# Mutational analysis of a nanobody against a fission yeast tRNA methyltransferase

The target was tRNA (carboxymethyluridine(34)-5-O)-methyltransferase from Schizosaccharomyces pombe.

Target sequence: MEIEYENEYVHQVYDKIATHFSDTRYKPWPVVEKFLKSLPLGSVGVDIGCGNGKYQKVNPNVYMIGSDRCVKLVKIASNLGPMVISDGLHVPHPSNRFDFALSIAVIHHFSNENRRLQAVQEVLRPLVKGGKALFFVWALEQKNSRRGFSEDGPQDVYVPWILKRQYEYPNAKPEELKGHDPAENIAYQRYYHLFRKGELNELVETAGGSILEHGYDRDNWWVIAEKN

Starting nanobody, numbered sequentially along the chain: QVQLVESGGALVQPGGSLRLSCAASGFNVPRSMMRWYRQAPGKEREWVATISRGGSLMAYEDSVKGRFTISRDDARNTVYLQMNSLKPEDTAVYYCAKLDAFYRRVDEVISWGQGTQVTVSS

Predicted complex (target, then binder):
Amino acid sequence: MEIEYENEYVHQVYDKIATHFSDTRYKPWPVVEKFLKSLPLGSVGVDIGCGNGKYQKVNPNVYMIGSDRCVKLVKIASNLGPMVISDGLHVPHPSNRFDFALSIAVIHHFSNENRRLQAVQEVLRPLVKGGKALFFVWALEQKNSRRGFSEDGPQDVYVPWILKRQYEYPNAKPEELKGHDPAENIAYQRYYHLFRKGELNELVETAGGSILEHGYDRDNWWVIAEKN
Amino acid sequence: QVQLVESGGALVQPGGSLRLSCAASGFNVPRSMMRWYRQAPGKEREWVATISRGGSLMAYEDSVKGRFTISRDDARNTVYLQMNSLKPEDTAVYYCAKLDAFYRRVDEVISWGQGTQVTVSS
């Protein structure tokens, strides 16, 4: 079942890597930062799949509720702002209530096209008419990919996360880790759907949204959509 | 010359059904994203349903899910909206629309039909 597949290759993996993942994900991406800073004073929004909440403090003039399925990430994020544990397909917000939404590096973890469409719809649903959403997904067309991703490769892939030894042994002192062979680190496989050029745009438009802006940044496709 | 001609609108009782048609010419429906919109008197035009290029994905506005079905007939270059369990709040002019660019801003051209009136009343 697609739910059980995502549980094994996405959710359980993030449970294992949460702290390591959080420590590598602290710097706001420029496109996301620009989007948030362009919002009117007093805007109210949601960050769906917020991870460690790294976007929570980017614009102090807005109110943003984060959510993520990973409890460990939500605990970290809750130190930065209001948070909820939730599934990205069942976001606990009423329809037509929010000015903006973020979905950053989330949609590509859904295992089939209908579930990705549902996830996009669930990002747009809480928005008021005219509300704006920013989506980011990993691109298939990666120009400098160390992993060899290109337009000629498969879209559905497993992407390893190599857990550094300090996160496997969090109480170890640095000298106790000295001389460790990195080749012995545990590798967790994460499912990704790598998006072709235009595929995210088509999902957003199929979901009833309108494209305001779109682009490519750091091996991601991104879209700013308006709710109809 | 892109043309969209909606038909099938009628007066119908609550609980009834209608099938709207959108005959398209000047472009290829299977290669275009097609939508239905509706506009009630004094209201803004609102999105109702979308069928993706190639027809593999369909999405609906929440109030019509489970009651309305978008489909197409590639041989006839025609898009349909099957409307079941009709309610008075479904009363509106229904428009077919064509979207065919992946990377356009919202201000790019959307081609519209002239609309067909659906009235649901006893």

All structures and effects on binding reported here were computed, and none was measured.

## p.Ala101Glu + p.Phe102His + p.Arg104Trp

The CDR3 mutant p.Ala101Glu + p.Phe102His + p.Arg104Trp underperformed the starting design in silico. Neither could be placed reliably on the target, so contacts offered no explanation. The start remained the running best.

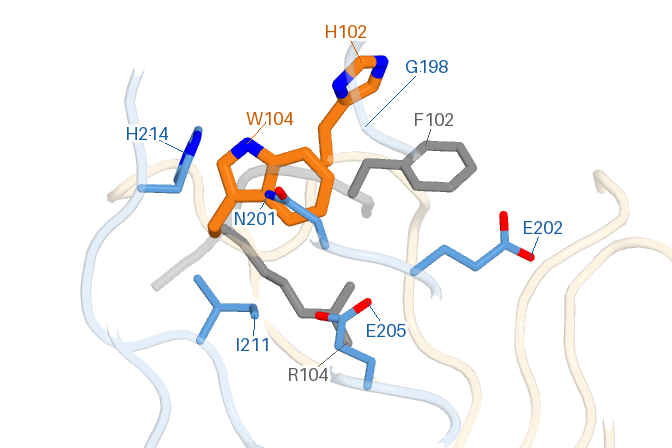
Binder p.Phe102His + p.Arg104Trp, with old side chains gray, new ones orange, and target residues including Asn201, Glu205 and His214 blue. Only one of the repeated predictions is pictured each time, with dashes for its possible hydrogen bonds; only those that persist from model to model count as bonds in the text.

## p.Ala101Leu + p.Arg104Ser

With p.Ala101Leu + p.Arg104Ser, predicted affinity rose, giving a new running best. A defined binding mode emerged in which binder Leu101 grazed target Glu205, while Ser104 made no persistent contact. Either CDR3 mutation could have been responsible.

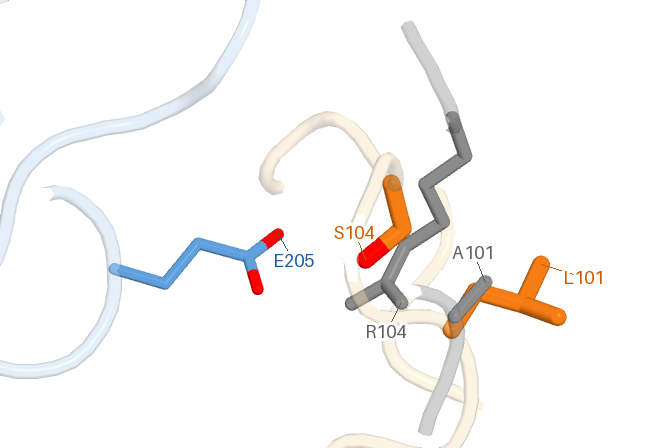
Binder p.Ala101Leu + p.Arg104Ser with target Glu205.

## p.Ala59Leu

The single mutation p.Ala59Leu was computed to be strongly unfavorable and was discarded. In CDR2, Ala59 had rested against Leu117 on a target helix, but with leucine the nanobody had no reliable placement. The site probably lacked room for a larger side chain, even a hydrophobic one.

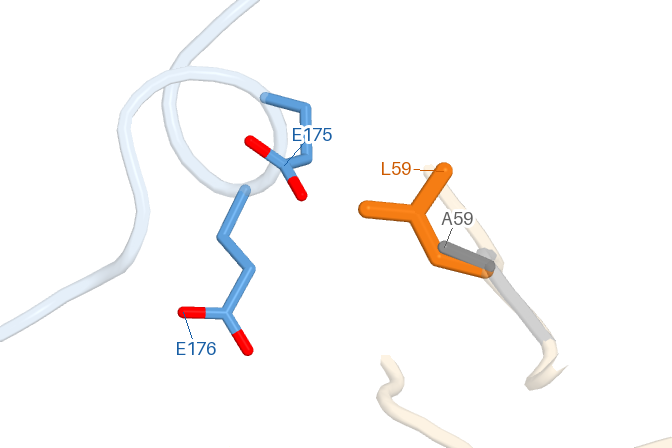
Binder p.Ala59Leu with target Glu175 and Glu176, the old binder superposed on the new pose.

## p.Ala59Tyr + p.Phe102His

After p.Ala59Tyr + p.Phe102His, predicted affinity fell steeply, and the running best stood. The defined pose disappeared, along with the contact of Ala59 with target Leu117 and the light touch of Phe102 on target Glu205. Crowding at position 59 again seemed plausible, although histidine may have contributed.

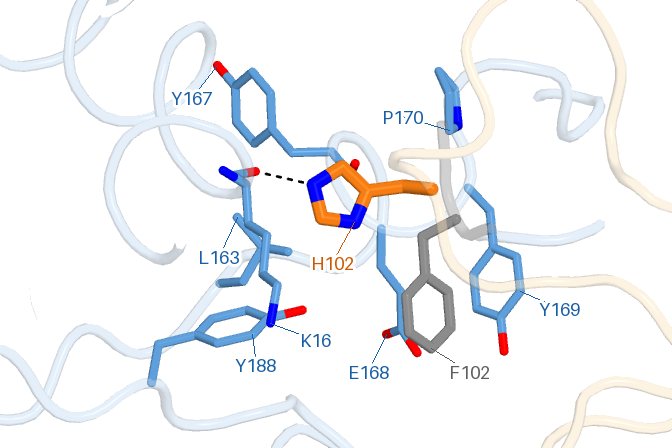
Binder p.Phe102His with target residues including Tyr167, Tyr169 and Tyr188, the old binder superposed on the new pose.

## p.Tyr103Asn + p.Arg105Ser

The mutant p.Tyr103Asn + p.Arg105Ser probably underperformed in silico and was not retained. In CDR3, Tyr103 had hydrogen-bonded to the backbone of target Gly198 and lain against target Asn201 and His214, whereas Arg105 only skimmed target Ile211 and Leu212. The mutant's placement was uncertain, perhaps because asparagine could not replace the ring's packing.

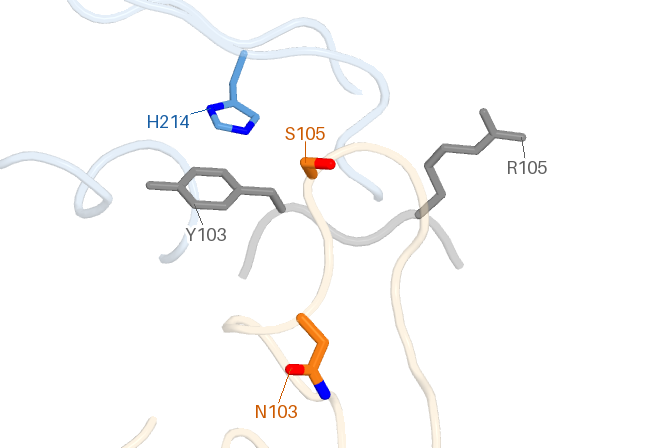
Binder p.Tyr103Asn + p.Arg105Ser with target His214, the old binder superposed on the new pose.

## p.Met33Leu + p.Leu99Ile + p.Asp107Pro

With p.Met33Leu + p.Leu99Ile + p.Asp107Pro, the modelled interface improved, and all three were carried forward. In CDR1, Met33 had contacted target Glu202, Glu205 and Thr206, of which leucine kept only Glu205. In CDR3, Ile99 and Pro107 made new, marginal contacts with target Glu205 and Ile211, respectively.

The backbone of binder Tyr103 also gained a hydrogen bond to target His214, and binder Val106 met target Leu212, although binder Glu108 approached the similarly charged Glu205. Proline may have stiffened the loop while removing a charge unsuited to an acidic surface, but its effect was not isolated.

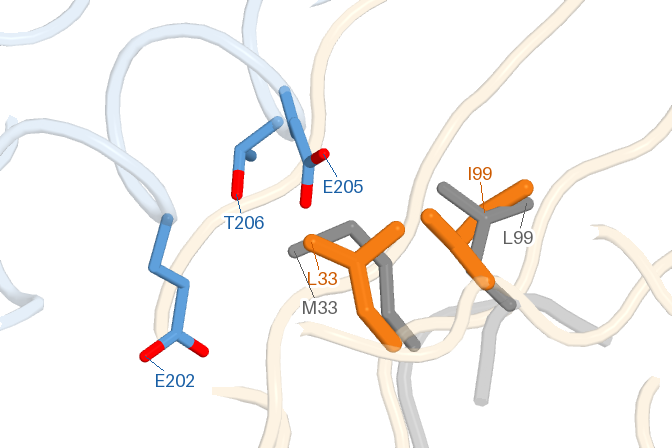
Binder p.Met33Leu + p.Leu99Ile with target Glu202, Glu205 and Thr206.

## p.Arg105Ser

On its own, p.Arg105Ser left predicted affinity essentially unchanged and was not adopted. Neither residue engaged the target consistently, and contacts elsewhere were both gained and lost. This tolerance suggested that the probable setback with p.Tyr103Asn + p.Arg105Ser had come from position 103.

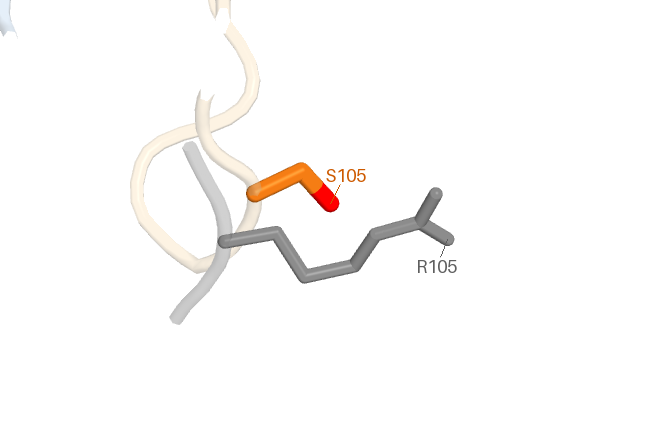
Binder p.Arg105Ser, with no target residue near enough to draw.

## p.Ser56Gly + p.Tyr103Gly

The pair p.Ser56Gly + p.Tyr103Gly was computed to be unfavorable and was dropped. In CDR2, the hydrogen bond from Ser56 to target Glu113 gave way to a faint contact with target Asn114. Gly103 lost the tyrosine's contacts with target Lys197, Gly198, Asn201 and His214. New salt bridges elsewhere apparently did not offset the lost packing or added flexibility.

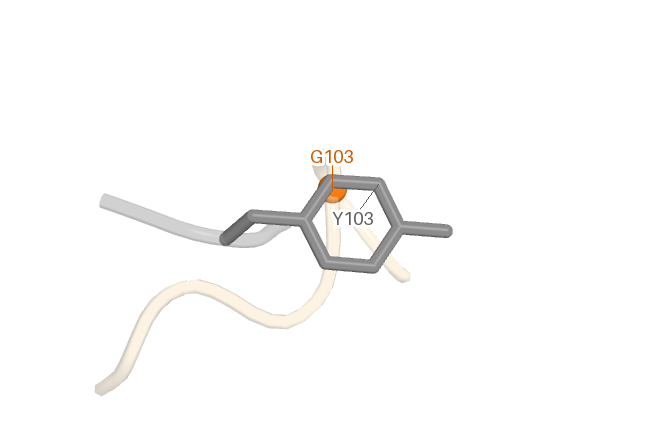
Binder p.Tyr103Gly, the old binder superposed on the new pose, with no target residue near enough to draw.

## p.Phe102Pro + p.Val106Gly

Following p.Phe102Pro + p.Val106Gly, predicted affinity increased slightly, and the mutant became the running best. Phe102 had grazed target Asn201, whereas proline had no lasting partner, and Gly106 only brushed target Leu212 and His214 where valine had packed against Leu212. Binder Leu101, however, settled against target Asn201, Ile211 and His214. A reshaped CDR3 may thus have outweighed the loss of CDR2 polar links to target Glu202 and Glu113.

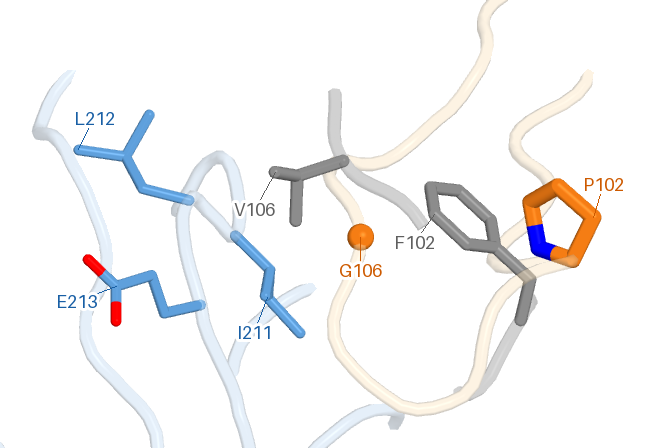
Binder p.Phe102Pro + p.Val106Gly with target Ile211, Leu212 and Glu213.

## p.Glu108Ser

The CDR3 mutant p.Glu108Ser outperformed the running best in silico and replaced it. Glutamate had hydrogen-bonded to target Ser210 but held a negative charge beside target Glu205. Serine instead hydrogen-bonded to Glu205 and preserved the backbone pairing with Ile211 on the target strand.

Binder Arg35 gained a salt bridge to Glu205 and the CDR2 polar links returned, although Leu101 lost its recent packing. Relief of charge repulsion was the likeliest explanation for the gain.

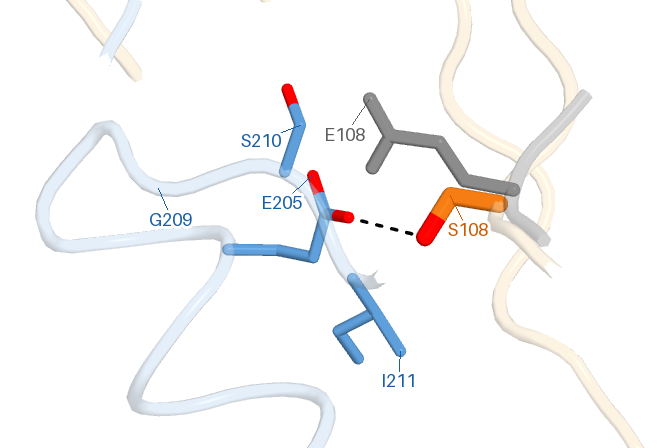
Binder p.Glu108Ser with target Glu205, Gly209, Ser210 and Ile211.

## p.Arg53Ser + p.Met58Thr + p.Tyr103Glu

Together, p.Arg53Ser + p.Met58Thr + p.Tyr103Glu were computed to be slightly favorable and were kept. In CDR2, Ser53 exchanged a salt bridge with target Glu202 for a hydrogen bond and retained its backbone bond, while Thr58, like methionine, skimmed target Leu117. Glu103 had no stable partner, but by then Tyr103 had only grazed target His214, which may explain why the ring had become dispensable.

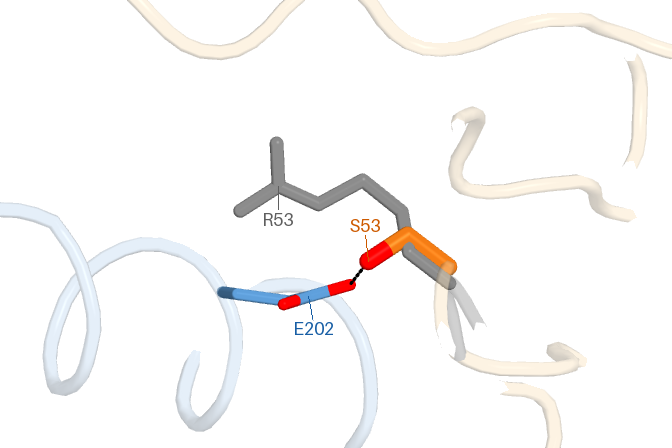
Binder p.Arg53Ser with target Glu202.

## p.Arg31Ser + p.Arg105Ser + p.Val109Thr

With p.Arg31Ser + p.Arg105Ser + p.Val109Thr, the modelled interface improved slightly, giving a new running best. Positions 31 in CDR1 and 109 in CDR3 had no persistent contacts before or after, and position 105 stayed marginally in touch with target His214. Binder Ser108 gained a hydrogen bond to the backbone of target Ile211, so the benefit may have been indirect.

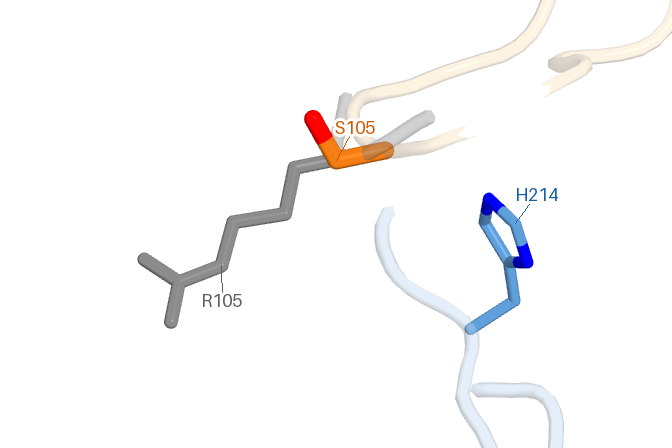
Binder p.Arg105Ser with target His214.

## p.Gly55Lys + p.Ser56Gly + p.Ser105Arg

The mutant p.Gly55Lys + p.Ser56Gly + p.Ser105Arg roughly matched the running best in silico and was set aside. In CDR2, Lys55 formed a new salt bridge to target Glu113 as Gly56 lost the hydrogen bond to it, and binder Leu57 lost its packing against target Asn114 and Leu117. Position 105 still grazed target His214. Gains and losses may have cancelled.

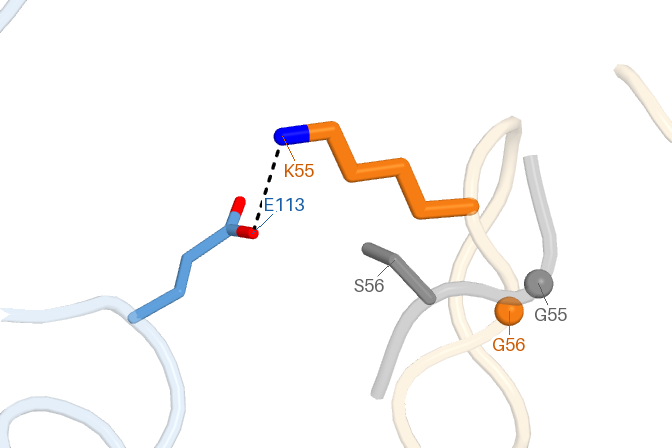
Binder p.Gly55Lys + p.Ser56Gly with target Glu113, the old binder superposed on the new pose.

## p.Ser56Gly + p.Ser105Arg

With p.Ser56Gly + p.Ser105Arg, predicted affinity held about level, and the running best stayed. Position 105 kept its faint contact with target His214, and the lost bond from Ser56 to target Glu113 appeared expendable. By inference, the earlier double glycine mutant had suffered mainly from losing Tyr103.

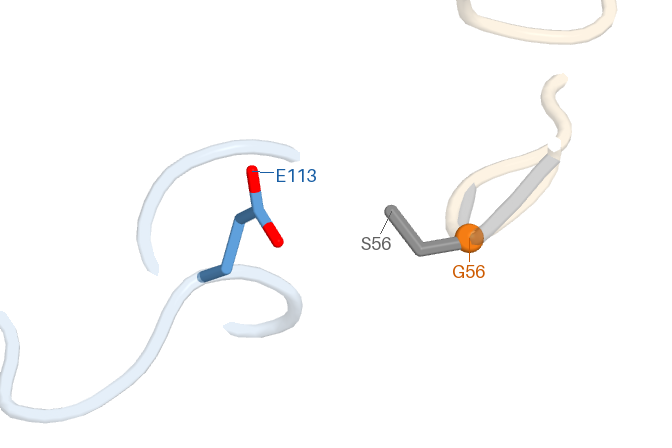
Binder p.Ser56Gly with target Glu113.

## p.Thr58Met + p.Pro102Tyr

Under p.Thr58Met + p.Pro102Tyr, the modelled interface deteriorated sharply, and both were rejected. Pro102 had by then nestled against target Ile211 and His214, whereas tyrosine found no lasting contact. Binder Ser108 also lost a hydrogen bond to Ile211, and framework Trp47 its packing against target Asn228. Because position 58 skimmed target Leu117 either way, loss of the compact, rigid proline was the more plausible cause.

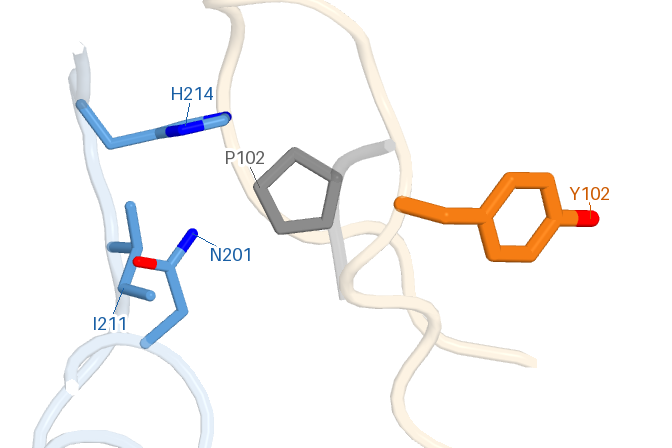
Binder p.Pro102Tyr with target Asn201, Ile211 and His214.

## p.Ser53Arg + p.Ser105Arg

The reversions p.Ser53Arg + p.Ser105Arg were computed to be about neutral and were not kept. Arg53 restored the salt bridge to target Glu202 in place of serine's side-chain hydrogen bond, and Arg105, like serine, merely brushed target His214. Extra positive charge seemed to offer no net advantage here.

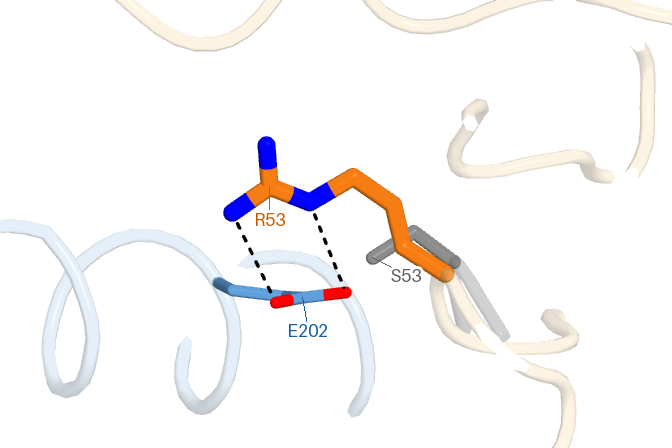
Binder p.Ser53Arg with target Glu202.

## p.Ser53Arg + p.Gly54Glu + p.Gly106Ser

For p.Ser53Arg + p.Gly54Glu + p.Gly106Ser, predicted affinity decreased, leaving the running best in place. Arg53 again bridged to target Glu202, position 54 in CDR2 remained without a partner, and Ser106 lost glycine's light contacts with target Ile211 and Leu212. Binder Ile99 also lost its packing against target Glu205. Since Arg53 had been tolerated, the glycine replacements were the likelier cause, perhaps through loop strain or added negative charge.

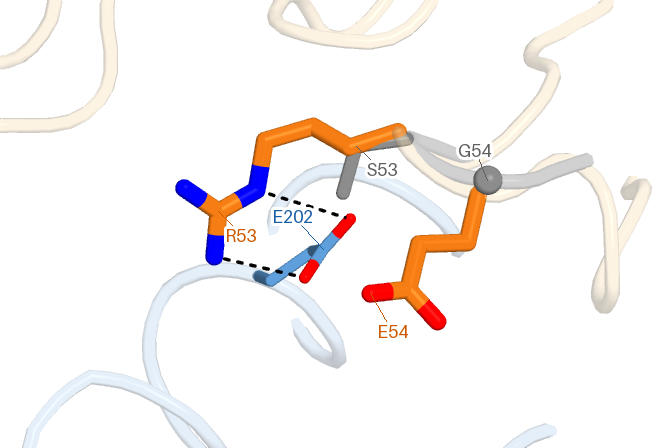
Binder p.Ser53Arg + p.Gly54Glu with target Glu202.

## p.Thr50Leu + p.Leu57Gln + p.Ser108Met

The mutant p.Thr50Leu + p.Leu57Gln + p.Ser108Met greatly underperformed in silico and was discarded. In CDR2, Thr50 had rested on target Thr206, and Leu57 on target Glu113, Asn114 and Leu117, while Ser108 in CDR3 had bonded to target Glu205 and Ile211. No dependable pose remained. Added bulk at 50, polarity at 57 or loss of the hydroxyl at 108 could each have contributed.

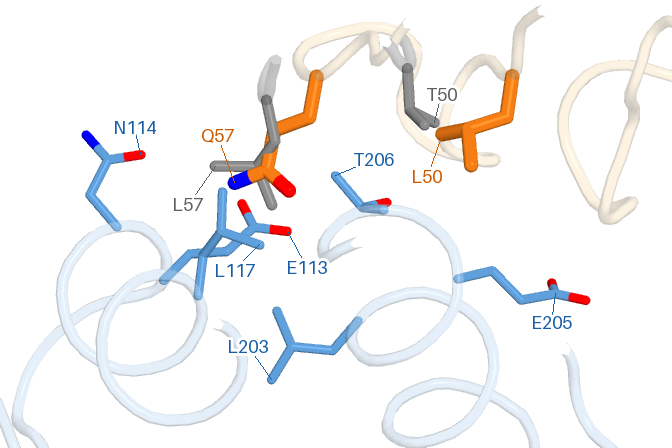
Binder p.Thr50Leu + p.Leu57Gln with target residues including Glu113, Asn114, Leu117 and Thr206.

## The final design and the target's preferences

The overall best was the running best established by p.Arg31Ser + p.Arg105Ser + p.Val109Thr. It far outperformed the start in silico and had a confidently predicted interface.

Final sequence: QVQLVESGGALVQPGGSLRLSCAASGFNVPSSLMRWYRQAPGKEREWVATISSGGSLTAYEDSVKGRFTISRDDARNTVYLQMNSLKPEDTAVYYCAKIDLPESSGPSTISWGQGTQVTVSS

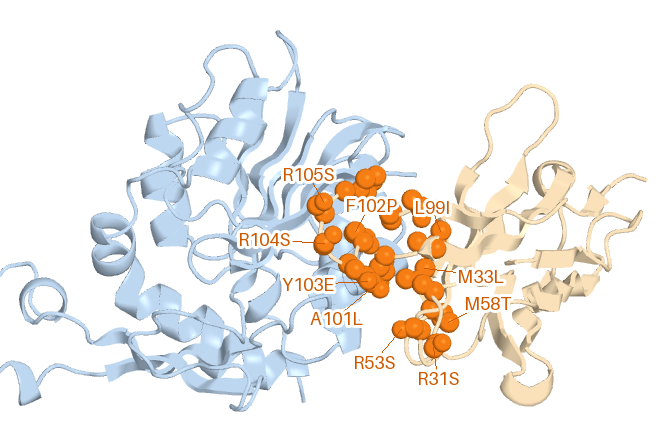
The final complex, with the target pale blue, the binder pale orange and side chains differing from the start as orange spheres.

The predictions favored a binder centered on the acidic target helix bearing Glu202 and Glu205. Binder Leu33, Ile99 and Leu101 supplied aliphatic packing there, Arg35 a salt bridge, and Ser53 and Ser108 hydrogen bonds. Along the adjoining target strand, from Ile211 to His214, they favored compact CDR3 residues, with Pro102 and Pro107 packing and the backbones of Ser104 and Ser108 hydrogen-bonding. In CDR2, Thr50 and the hydrophobic Leu57 covered target Thr206 and Leu117, respectively. Framework Glu44 and Arg45 engaged target Lys129, and Trp47 lay against target Ala207, Gly208 and Asn228.

The clearest computed preferences were a small residue at binder position 59 and a small, neutral hydrogen-bond donor rather than an acid at 108. Positions 53 and 105 accepted serine or arginine, 56 accepted glycine, and tyrosine at 103 seemed valuable only while it was well packed. On the less direct evidence of combined mutants, the predictions disfavored an aromatic replacement for Pro102, exchanging Gly54 and Gly106 together, and disturbing Thr50, Leu57 and Ser108 at once.